Interviewer: The target is an Mth938-like domain-containing protein from Paracoccaceae: MSLLTEANFGASLPIDGYGPGFFRVAGEVHYGNLWLMADQKGDWGGLDDFAALEALSGQIDLLFVGTGPQLAHLPKPLVDALEARGIMCEPMATPTAARSYNVLLSEGRRVGCALLAMPEKV

The starting binder is a nanobody: QVQLQESGGGLVQAGGSLRLSCAASGRTFGIVLMGWYRQAPGKEREFVATILRIGFALYADSVKGRFTISRDNAKNTVYLQMNSLKPEDTAVYYCAALEASLVSPDGGRPTRDYWGQGTQVTVSS

Predicted complex (target, then binder):
């Protein structure tokens, strides 16, 4: 069976899974923290890296921010910077953020995610 | 262990309004998304609107500007105010919720965790 028959994401990039220090995105492994939307993905420097996420302005309305194994507060400067660009941020534990992204992506919403990777030694 | 109960459906003339309610009961503290889907006869279930815990709302293009989703966190209830209704809005409307996950994503079948039984909305011309 191919990935094309498992989920109808079209050209969009779903999160297939994750483990310590990595994500699987549309069948490909990505090591480290990740930003992801529709048909694009890249490395993310974590909660202090605004520039990678600011570049998503105009392309998404909502960014799920995965804060690791547990929900954590987002730095106010990050939230303020993204809201100034029309991007609403929703913090979640990383597993919940990944799943919420997949659900809304499959529903055709303009969403993205920025995920801290799960701890490498669990 | 969350139950969703819809209400407020019915028959209405084109151009009219209805307000749907979805009450969540049970272990509701873990719910992070609530929203509405609809299914017309012979069609696939489609997204209508969702509301985040923080109150931010997303809409399908076909209902944007006519429908408003809102929530009352104290009552664990979500509302869908449906204005300027059209015959094309005729469907069974389902409430759905996503619970916070401690498990890997279901890469092949992303779906909400809980679904209501549905409420019929019929818009006559």
């Amino acid at each position: 069976m191919s990935l094309l028959t498992e989920a109808n994401f079209g050209a969009s990039l779903p999160i297939d899974g994750y483990g310590p220090g990595f994500f699987r995105v549309a069948g490909e492994v990505h090591y480290g923290n990740l930003w992801l939307m529709a048909d694009q993905k890249g490395d993310w420097g974590g909660l202090d890296d605004f520039a990678a996420l600011e570049a998503l302005s105009g392309q998404i309305d909502l960014l799920f921010v995965g804060t690791g194994p547990q929900l954590a507060h987002l730095p106010k400067p990050l939230v303020d910077a993204l809201e100034a660009r029309g991007i609403m941020c929703e913090p979640m534990a990383t597993p919940t953020a990944a799943r919420s992204y997949n659900v809304l992506l499959s529903e055709g919403r303009r969403v993205g995610c920025a995920l801290l990777a799960m701890p490498e030694k669990v | 262990q969350v139950q969703l109960q819809e209400s407020g459906g019915g028959l209405v003339q084109a151009g009219g309004s209805l307000r749907l309610s979805c009450a969540a009961s049970g272990r509701t503290f873990g719910i992070v998304l609530m929203g509405w889907y609809r299914q017309a006869p012979g069609k696939e279930r489609e997204f209508v609107a969702t509301i985040l815990r923080i109150g931010f709302a997303l809409y399908a293009d076909s209902v944007k500007g006519r429908f408003t989703i809102s929530r009352d966190n104290a009552k664990n209830t979500v509302y869908l105010q449906m204005n300027s209704l059209k015959p094309e809005d005729t469907a069974v409307y389902y409430c759905a919720a996503l619970e916070a996950s401690l498990v890997s994503p279901d890469g092949g079948r992303p779906t909400r965790d809980y679904w209501g039984q549905g409420t019929q909305v019929t818009v006559s011309s």

Where do they meet?

Designer: Numbering sequentially along each chain, the binder's CDR2 lies against target strand residues Leu62, Met88 and Glu90. CDR3 covers target Tyr18 and the helix carrying Thr96 and Arg99, while the framework meets target Glu107 and Arg109. All structures and effects here come from computational prediction, not measurement.

Interviewer: Which way does L52K shift predicted affinity?

Designer: Sharply downward. Leu52 in CDR2 rests against target Leu62 and Glu90, and with lysine the binder has no reliable placement. Burying a charge probably costs more than the nearby glutamate repays.

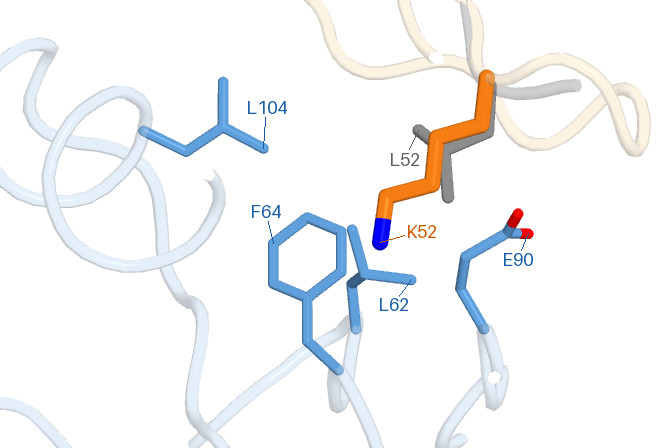
L52K overlaid on the earlier pose near target Leu62 and Glu90, with the old side chain gray, the new one orange and target residues blue. In every panel, a dashed line is a polar contact in that particular model; a bond that most other predictions lack is treated as absent in the text.

Interviewer: Does S101F+V103L make a weaker binder?

Designer: Yes, much weaker in the prediction. In CDR3, Ser101 and Val103 make backbone hydrogen bonds to target Thr96 and Tyr18, respectively. Larger side chains may disturb the loop's fit, but neither substitution can be blamed alone.

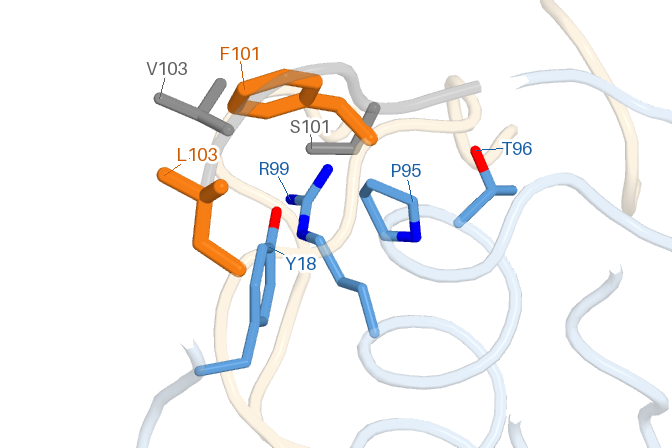
S101F+V103L overlaid on the earlier pose, near target Tyr18 and Thr96.

Interviewer: Does binding rise after L98F+G108L?

Designer: No, it is predicted to fall steeply. CDR3's Leu98 lies against target Arg99 and Ser100, while binder Gly108 has no steady partner. The variant's position is uncertain, and this step cannot separate the two effects.

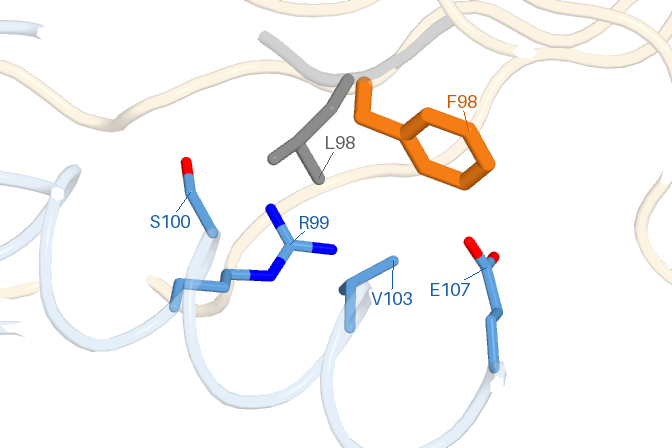
L98F overlaid on the earlier pose, near target Arg99 and Ser100.

Interviewer: Is S101G tolerated without loss of affinity?

Designer: No, a large loss is expected. Binder Ser101 has that backbone hydrogen bond to target Thr96, and no convincing complex emerges with glycine. Added flexibility may unsettle a loop shape that serine supports.

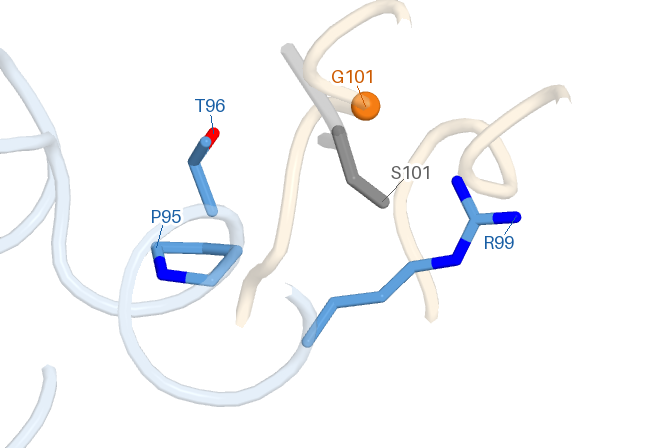
S101G overlaid on the earlier pose, near target Pro95, Thr96 and Arg99.

Interviewer: How does F56Y compare with the running best?

Designer: It is predicted to underperform. Phe56 in CDR2 sits on target Leu62 and Met88. Tyrosine adds a hydroxyl that may suit this greasy patch poorly, though its own contacts are uncertain.

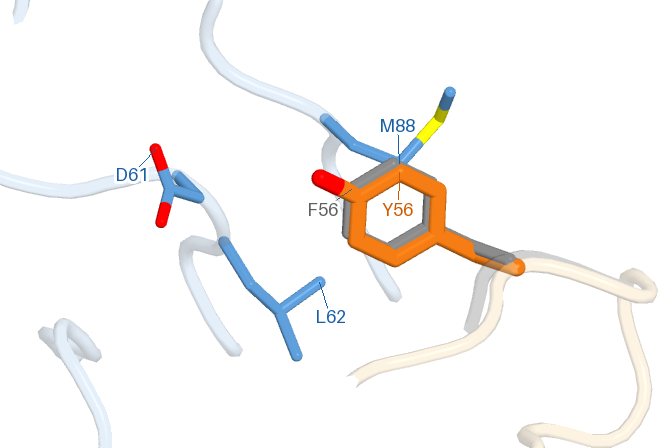
F56Y beside target Asp61, Leu62 and Met88.

Interviewer: Is the computed effect of R53W positive, negative or null?

Designer: Strongly negative. Arg53 in CDR2 only grazes target Glu90, and the variant has no dependable pose, so contacts explain little. Lost charge attraction or added bulk could be responsible.

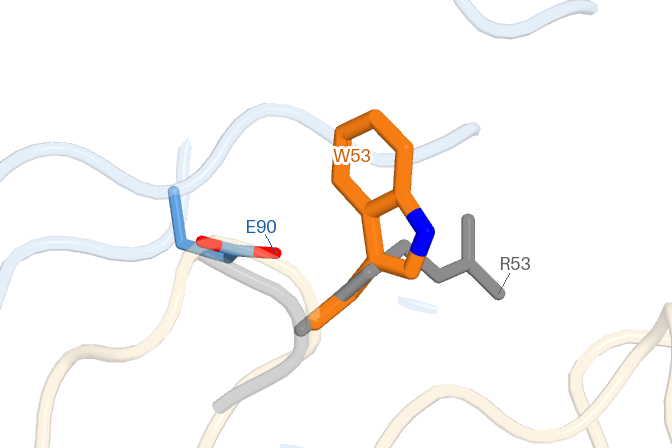
R53W beside target Glu90.

Interviewer: In which direction does T111W move predicted affinity?

Designer: Downward. Thr111 in CDR3 makes a backbone hydrogen bond to target Arg99. The variant cannot be placed with confidence; perhaps the large indole ring keeps the loop from approaching the helix.

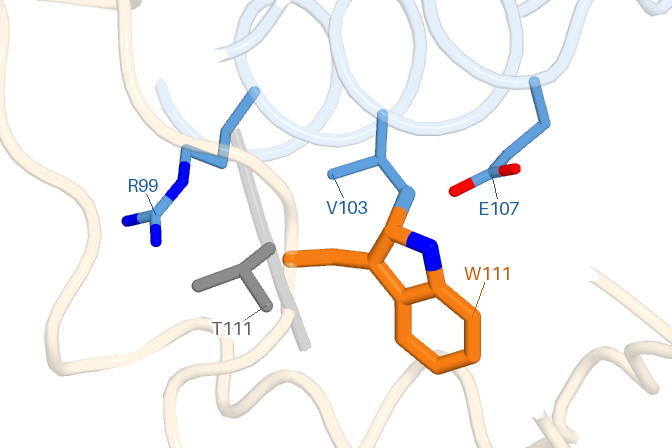
T111W beside target Arg99, Val103 and Glu107.

Interviewer: Does G108L alone weaken binding?

Designer: No, predicted binding is stronger, and this becomes the running best. Where glycine had no lasting contact, binder Leu108 meets target Tyr18 and Pro95, plausibly burying more nonpolar surface. The pose shifts too: binder Ser101, Val103 and Thr111 gain packing, while binder Ser104 and Pro105 lose theirs against target Tyr18. This implicates L98F in the earlier pair's loss, at least in that background.

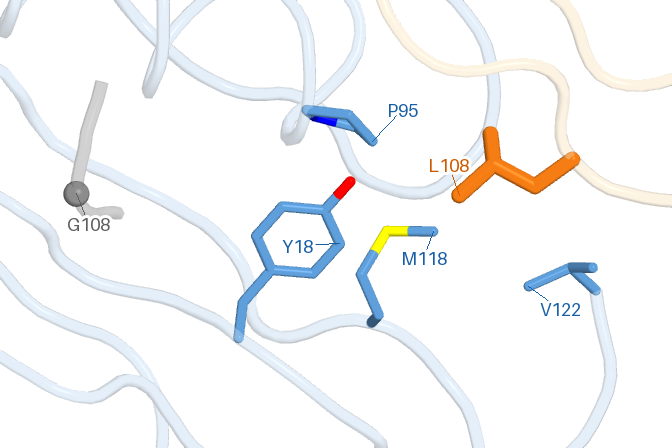
G108L near target Tyr18 and Pro95, with the old binder overlaid on the new pose.

Interviewer: Does binding rise when A96V is added?

Designer: No, modelled binding drops sharply. Ala96, at the base of CDR3, only brushes target Leu3, which hardly explains the loss. Branched valine might disturb the loop's footing, but there is no trustworthy pose to show it.

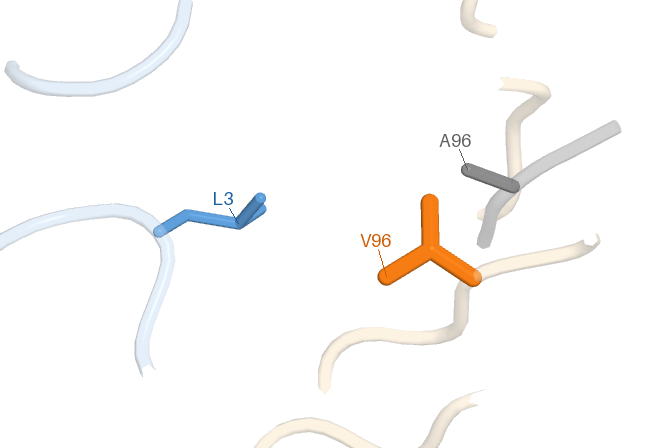
A96V beside target Leu3.

Interviewer: Is L108N tolerated?

Designer: No, much predicted affinity is lost. Binder Leu108 covers target Tyr18 and Pro95, whereas the asparagine variant finds no settled placement. Leucine beats both tiny glycine and similarly sized, polar asparagine, suggesting that hydrophobic bulk matters here.

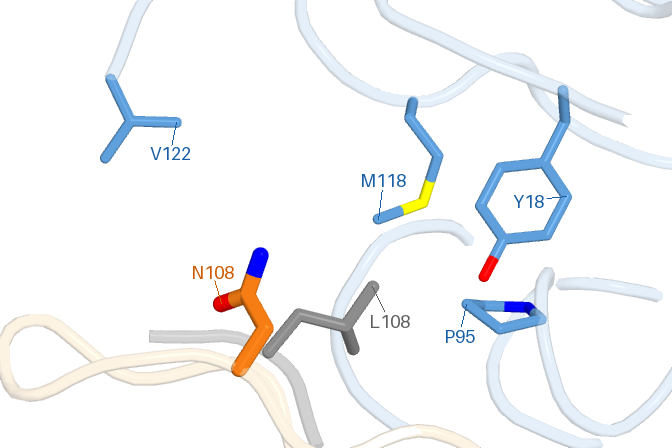
L108N beside target Tyr18 and Pro95.

Interviewer: How does D113Y fare against the running best?

Designer: It is expected to fall far short. Asp113 in CDR3 forms a salt bridge with target Arg99, touches target Ser2 and Leu3, and hydrogen bonds to the latter's backbone. Tyrosine cannot supply the charge, which may be why the complex becomes uncertain.

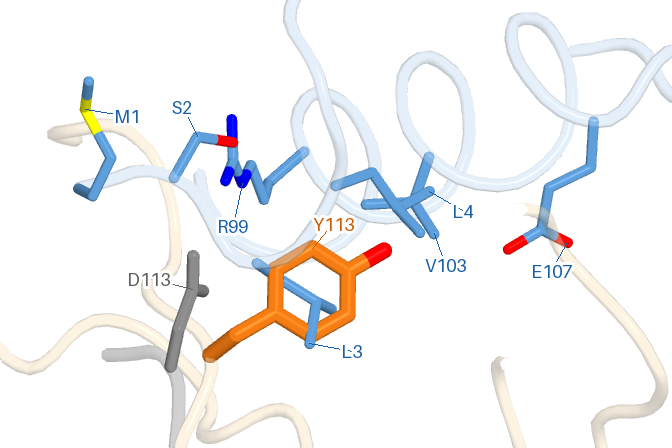
D113Y overlaid on the earlier pose, near target Ser2, Leu3 and Arg99.

Interviewer: Is the predicted effect of L52H positive, negative or null?

Designer: Negative, by a wide margin. Binder Leu52's packing against target Leu62 and Glu90 gives way to an ill-defined complex. Histidine, like lysine, is probably too polar for this spot.

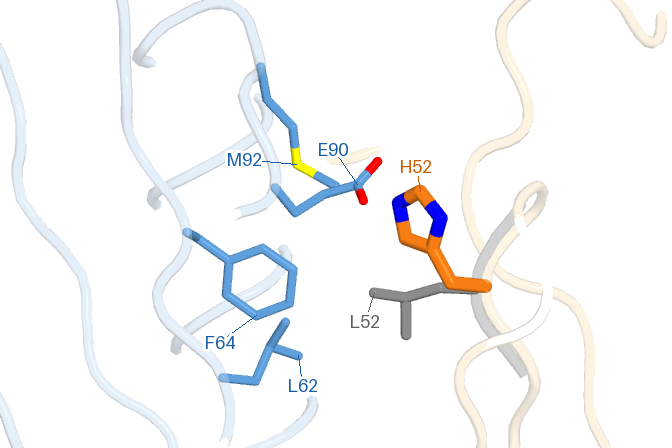
L52H overlaid on the earlier pose, near target Leu62, Phe64 and Glu90.

Interviewer: Which way does I54S shift affinity?

Designer: Strongly upward in the prediction, so it joins G108L in the running best. Ile54 in CDR2 leans on target Met88 and Glu90. Serine instead hydrogen bonds to that glutamate, with both side-chain and backbone bonding. A small hydroxyl group likely suits the carboxylate better than a hydrocarbon does.

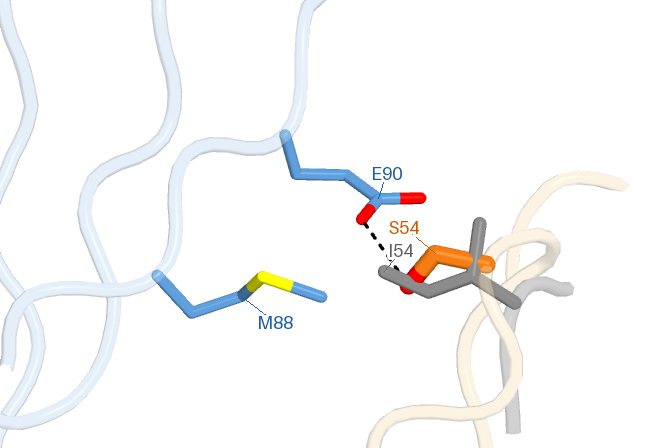
I54S beside target Met88 and Glu90.

Interviewer: Does E99D+A100E make the binder weaker?

Designer: No, it is modelled as stronger, and both CDR3 substitutions carry forward. Binder Glu100 keeps alanine's packing against target Thr96 and adds a hydrogen bond to it. Binder Asp99 just reaches target Arg99, where glutamate had no steady contact. The pose also moves: framework Tyr37 regains its hold on target Glu107, while binder Val32 leaves target Met92. The new bond may help, but neither substitution is isolated.

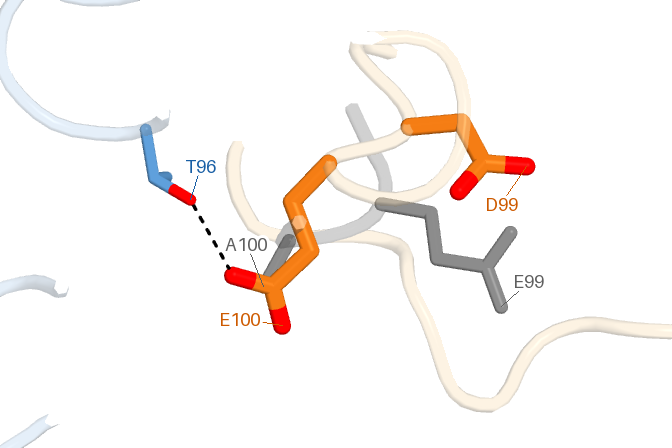
E99D+A100E with target Thr96.

Interviewer: Does binding rise after L33I+G107D?

Designer: No, predicted binding stays about flat, so neither is kept. In CDR1, Ile33 retains leucine's contacts with target Ser100 and Leu104 and adds target Phe64 and Met92, but binder Leu98 loses target Val103. In CDR3, Asp107 only skims target Arg99, as glycine did. Gains and losses may cancel.

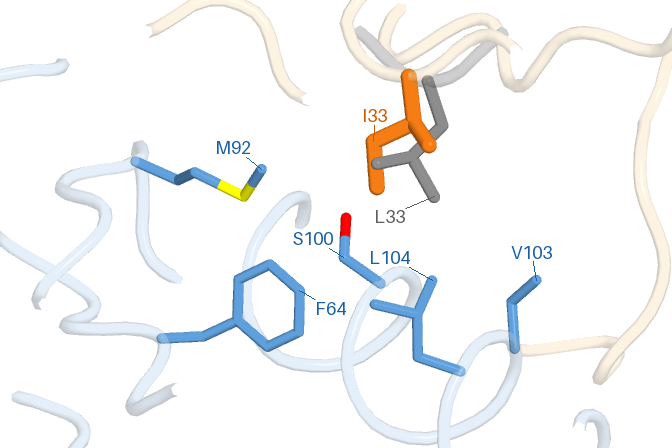
L33I beside target Phe64, Met92, Ser100 and Leu104.

Interviewer: Is L52I+L98F tolerated?

Designer: Yes, with computed affinity about unchanged, and the running best stands. Binder Ile52 touches target Leu62, Phe64 and Glu90, just as leucine does. Binder Phe98 keeps target Arg99 and Ser100 but loses target Val103. Elsewhere some packing is gained, and binder Ser54 loses its backbone hydrogen bond. The cost of L98F apparently depends on the surrounding sequence or pose.

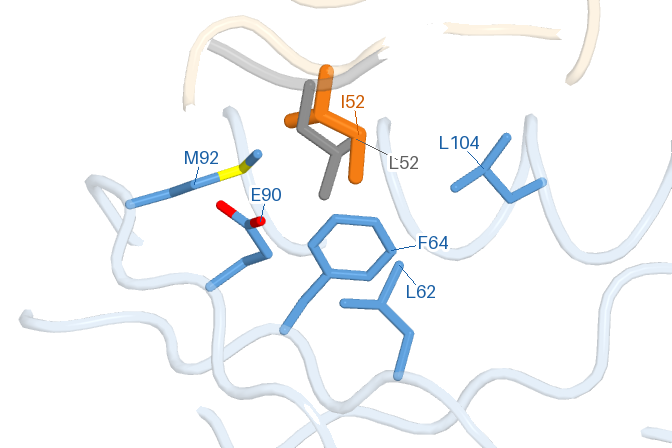
L52I beside target Leu62, Phe64 and Glu90.

Interviewer: How does L33I alone compare with the running best?

Designer: It is predicted to roughly match it and is not kept. Binder Ile33 holds target Leu104 and trades target Ser100 for Phe64 and Met92. Either aliphatic shape seems to serve.

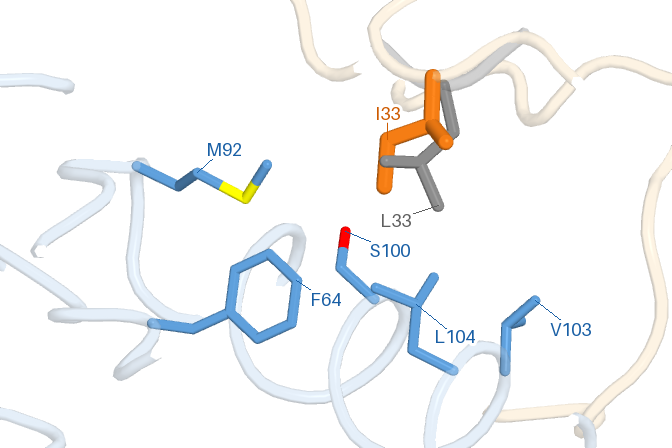
L33I alone, beside target Phe64, Met92 and Leu104.

Interviewer: Is the expected effect of D106L positive, negative or null?

Designer: Essentially null, so it is left out. Asp106 in CDR3 has no consistent target contact, and leucine only grazes target Asp16. The position is probably too peripheral to matter much.

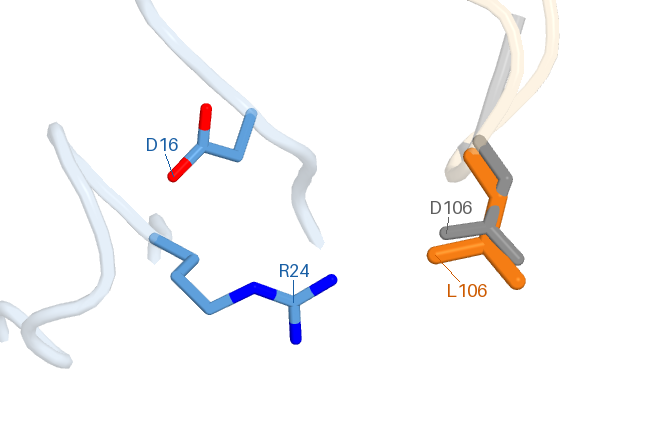
D106L beside target Asp16 and Arg24.

Interviewer: Which design ranks highest overall?

Designer: The one carrying I54S+E99D+A100E+G108L, predicted to bind far better than the start, with a confidently modelled interface.

Its sequence is: QVQLQESGGGLVQAGGSLRLSCAASGRTFGIVLMGWYRQAPGKEREFVATILRSGFALYADSVKGRFTISRDNAKNTVYLQMNSLKPEDTAVYYCAALDESLVSPDGLRPTRDYWGQGTQVTVSS

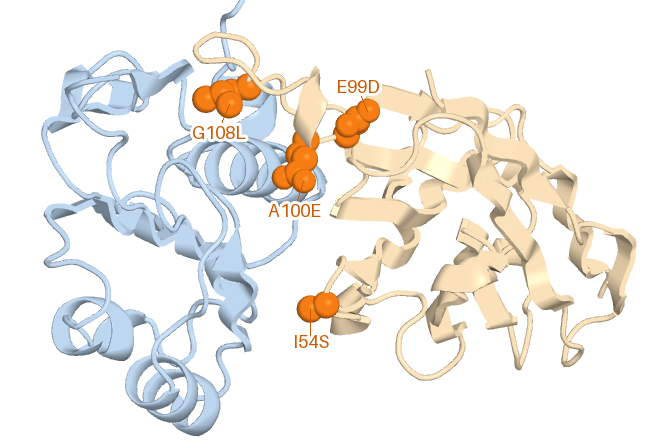
The whole complex, with the target pale blue, the binder pale orange and the side chains of I54S+E99D+A100E+G108L as orange spheres.

Interviewer: What does this target want from a binder?

Designer: Along the target's strands, the predictions favor nonpolar CDR2 side chains over target Leu62, Phe64 and Met88: leucine or perhaps isoleucine at binder position 52, and phenylalanine at 56. Between them, position 54 does better with a small hydrogen bond donor facing target Glu90. Binder position 33 accepts leucine or isoleucine.

In CDR3, they favor hydrophobic Leu108 near target Tyr18, and the Asp99 and Glu100 pair, with the glutamate bonding to target Thr96. The best design also complements the helix's charges: binder Asp113 pairs with target Arg99, while binder Arg112 and Tyr37 hold target Glu107.

The predictions argue against polar replacements at binder positions 52, 56 and 108, against giving up Ser101 or Asp113, and against added bulk at 53, 96 and 111. Extra contacts alone do not ensure a gain; what seems to count is matching each side chain's chemistry to the patch it faces.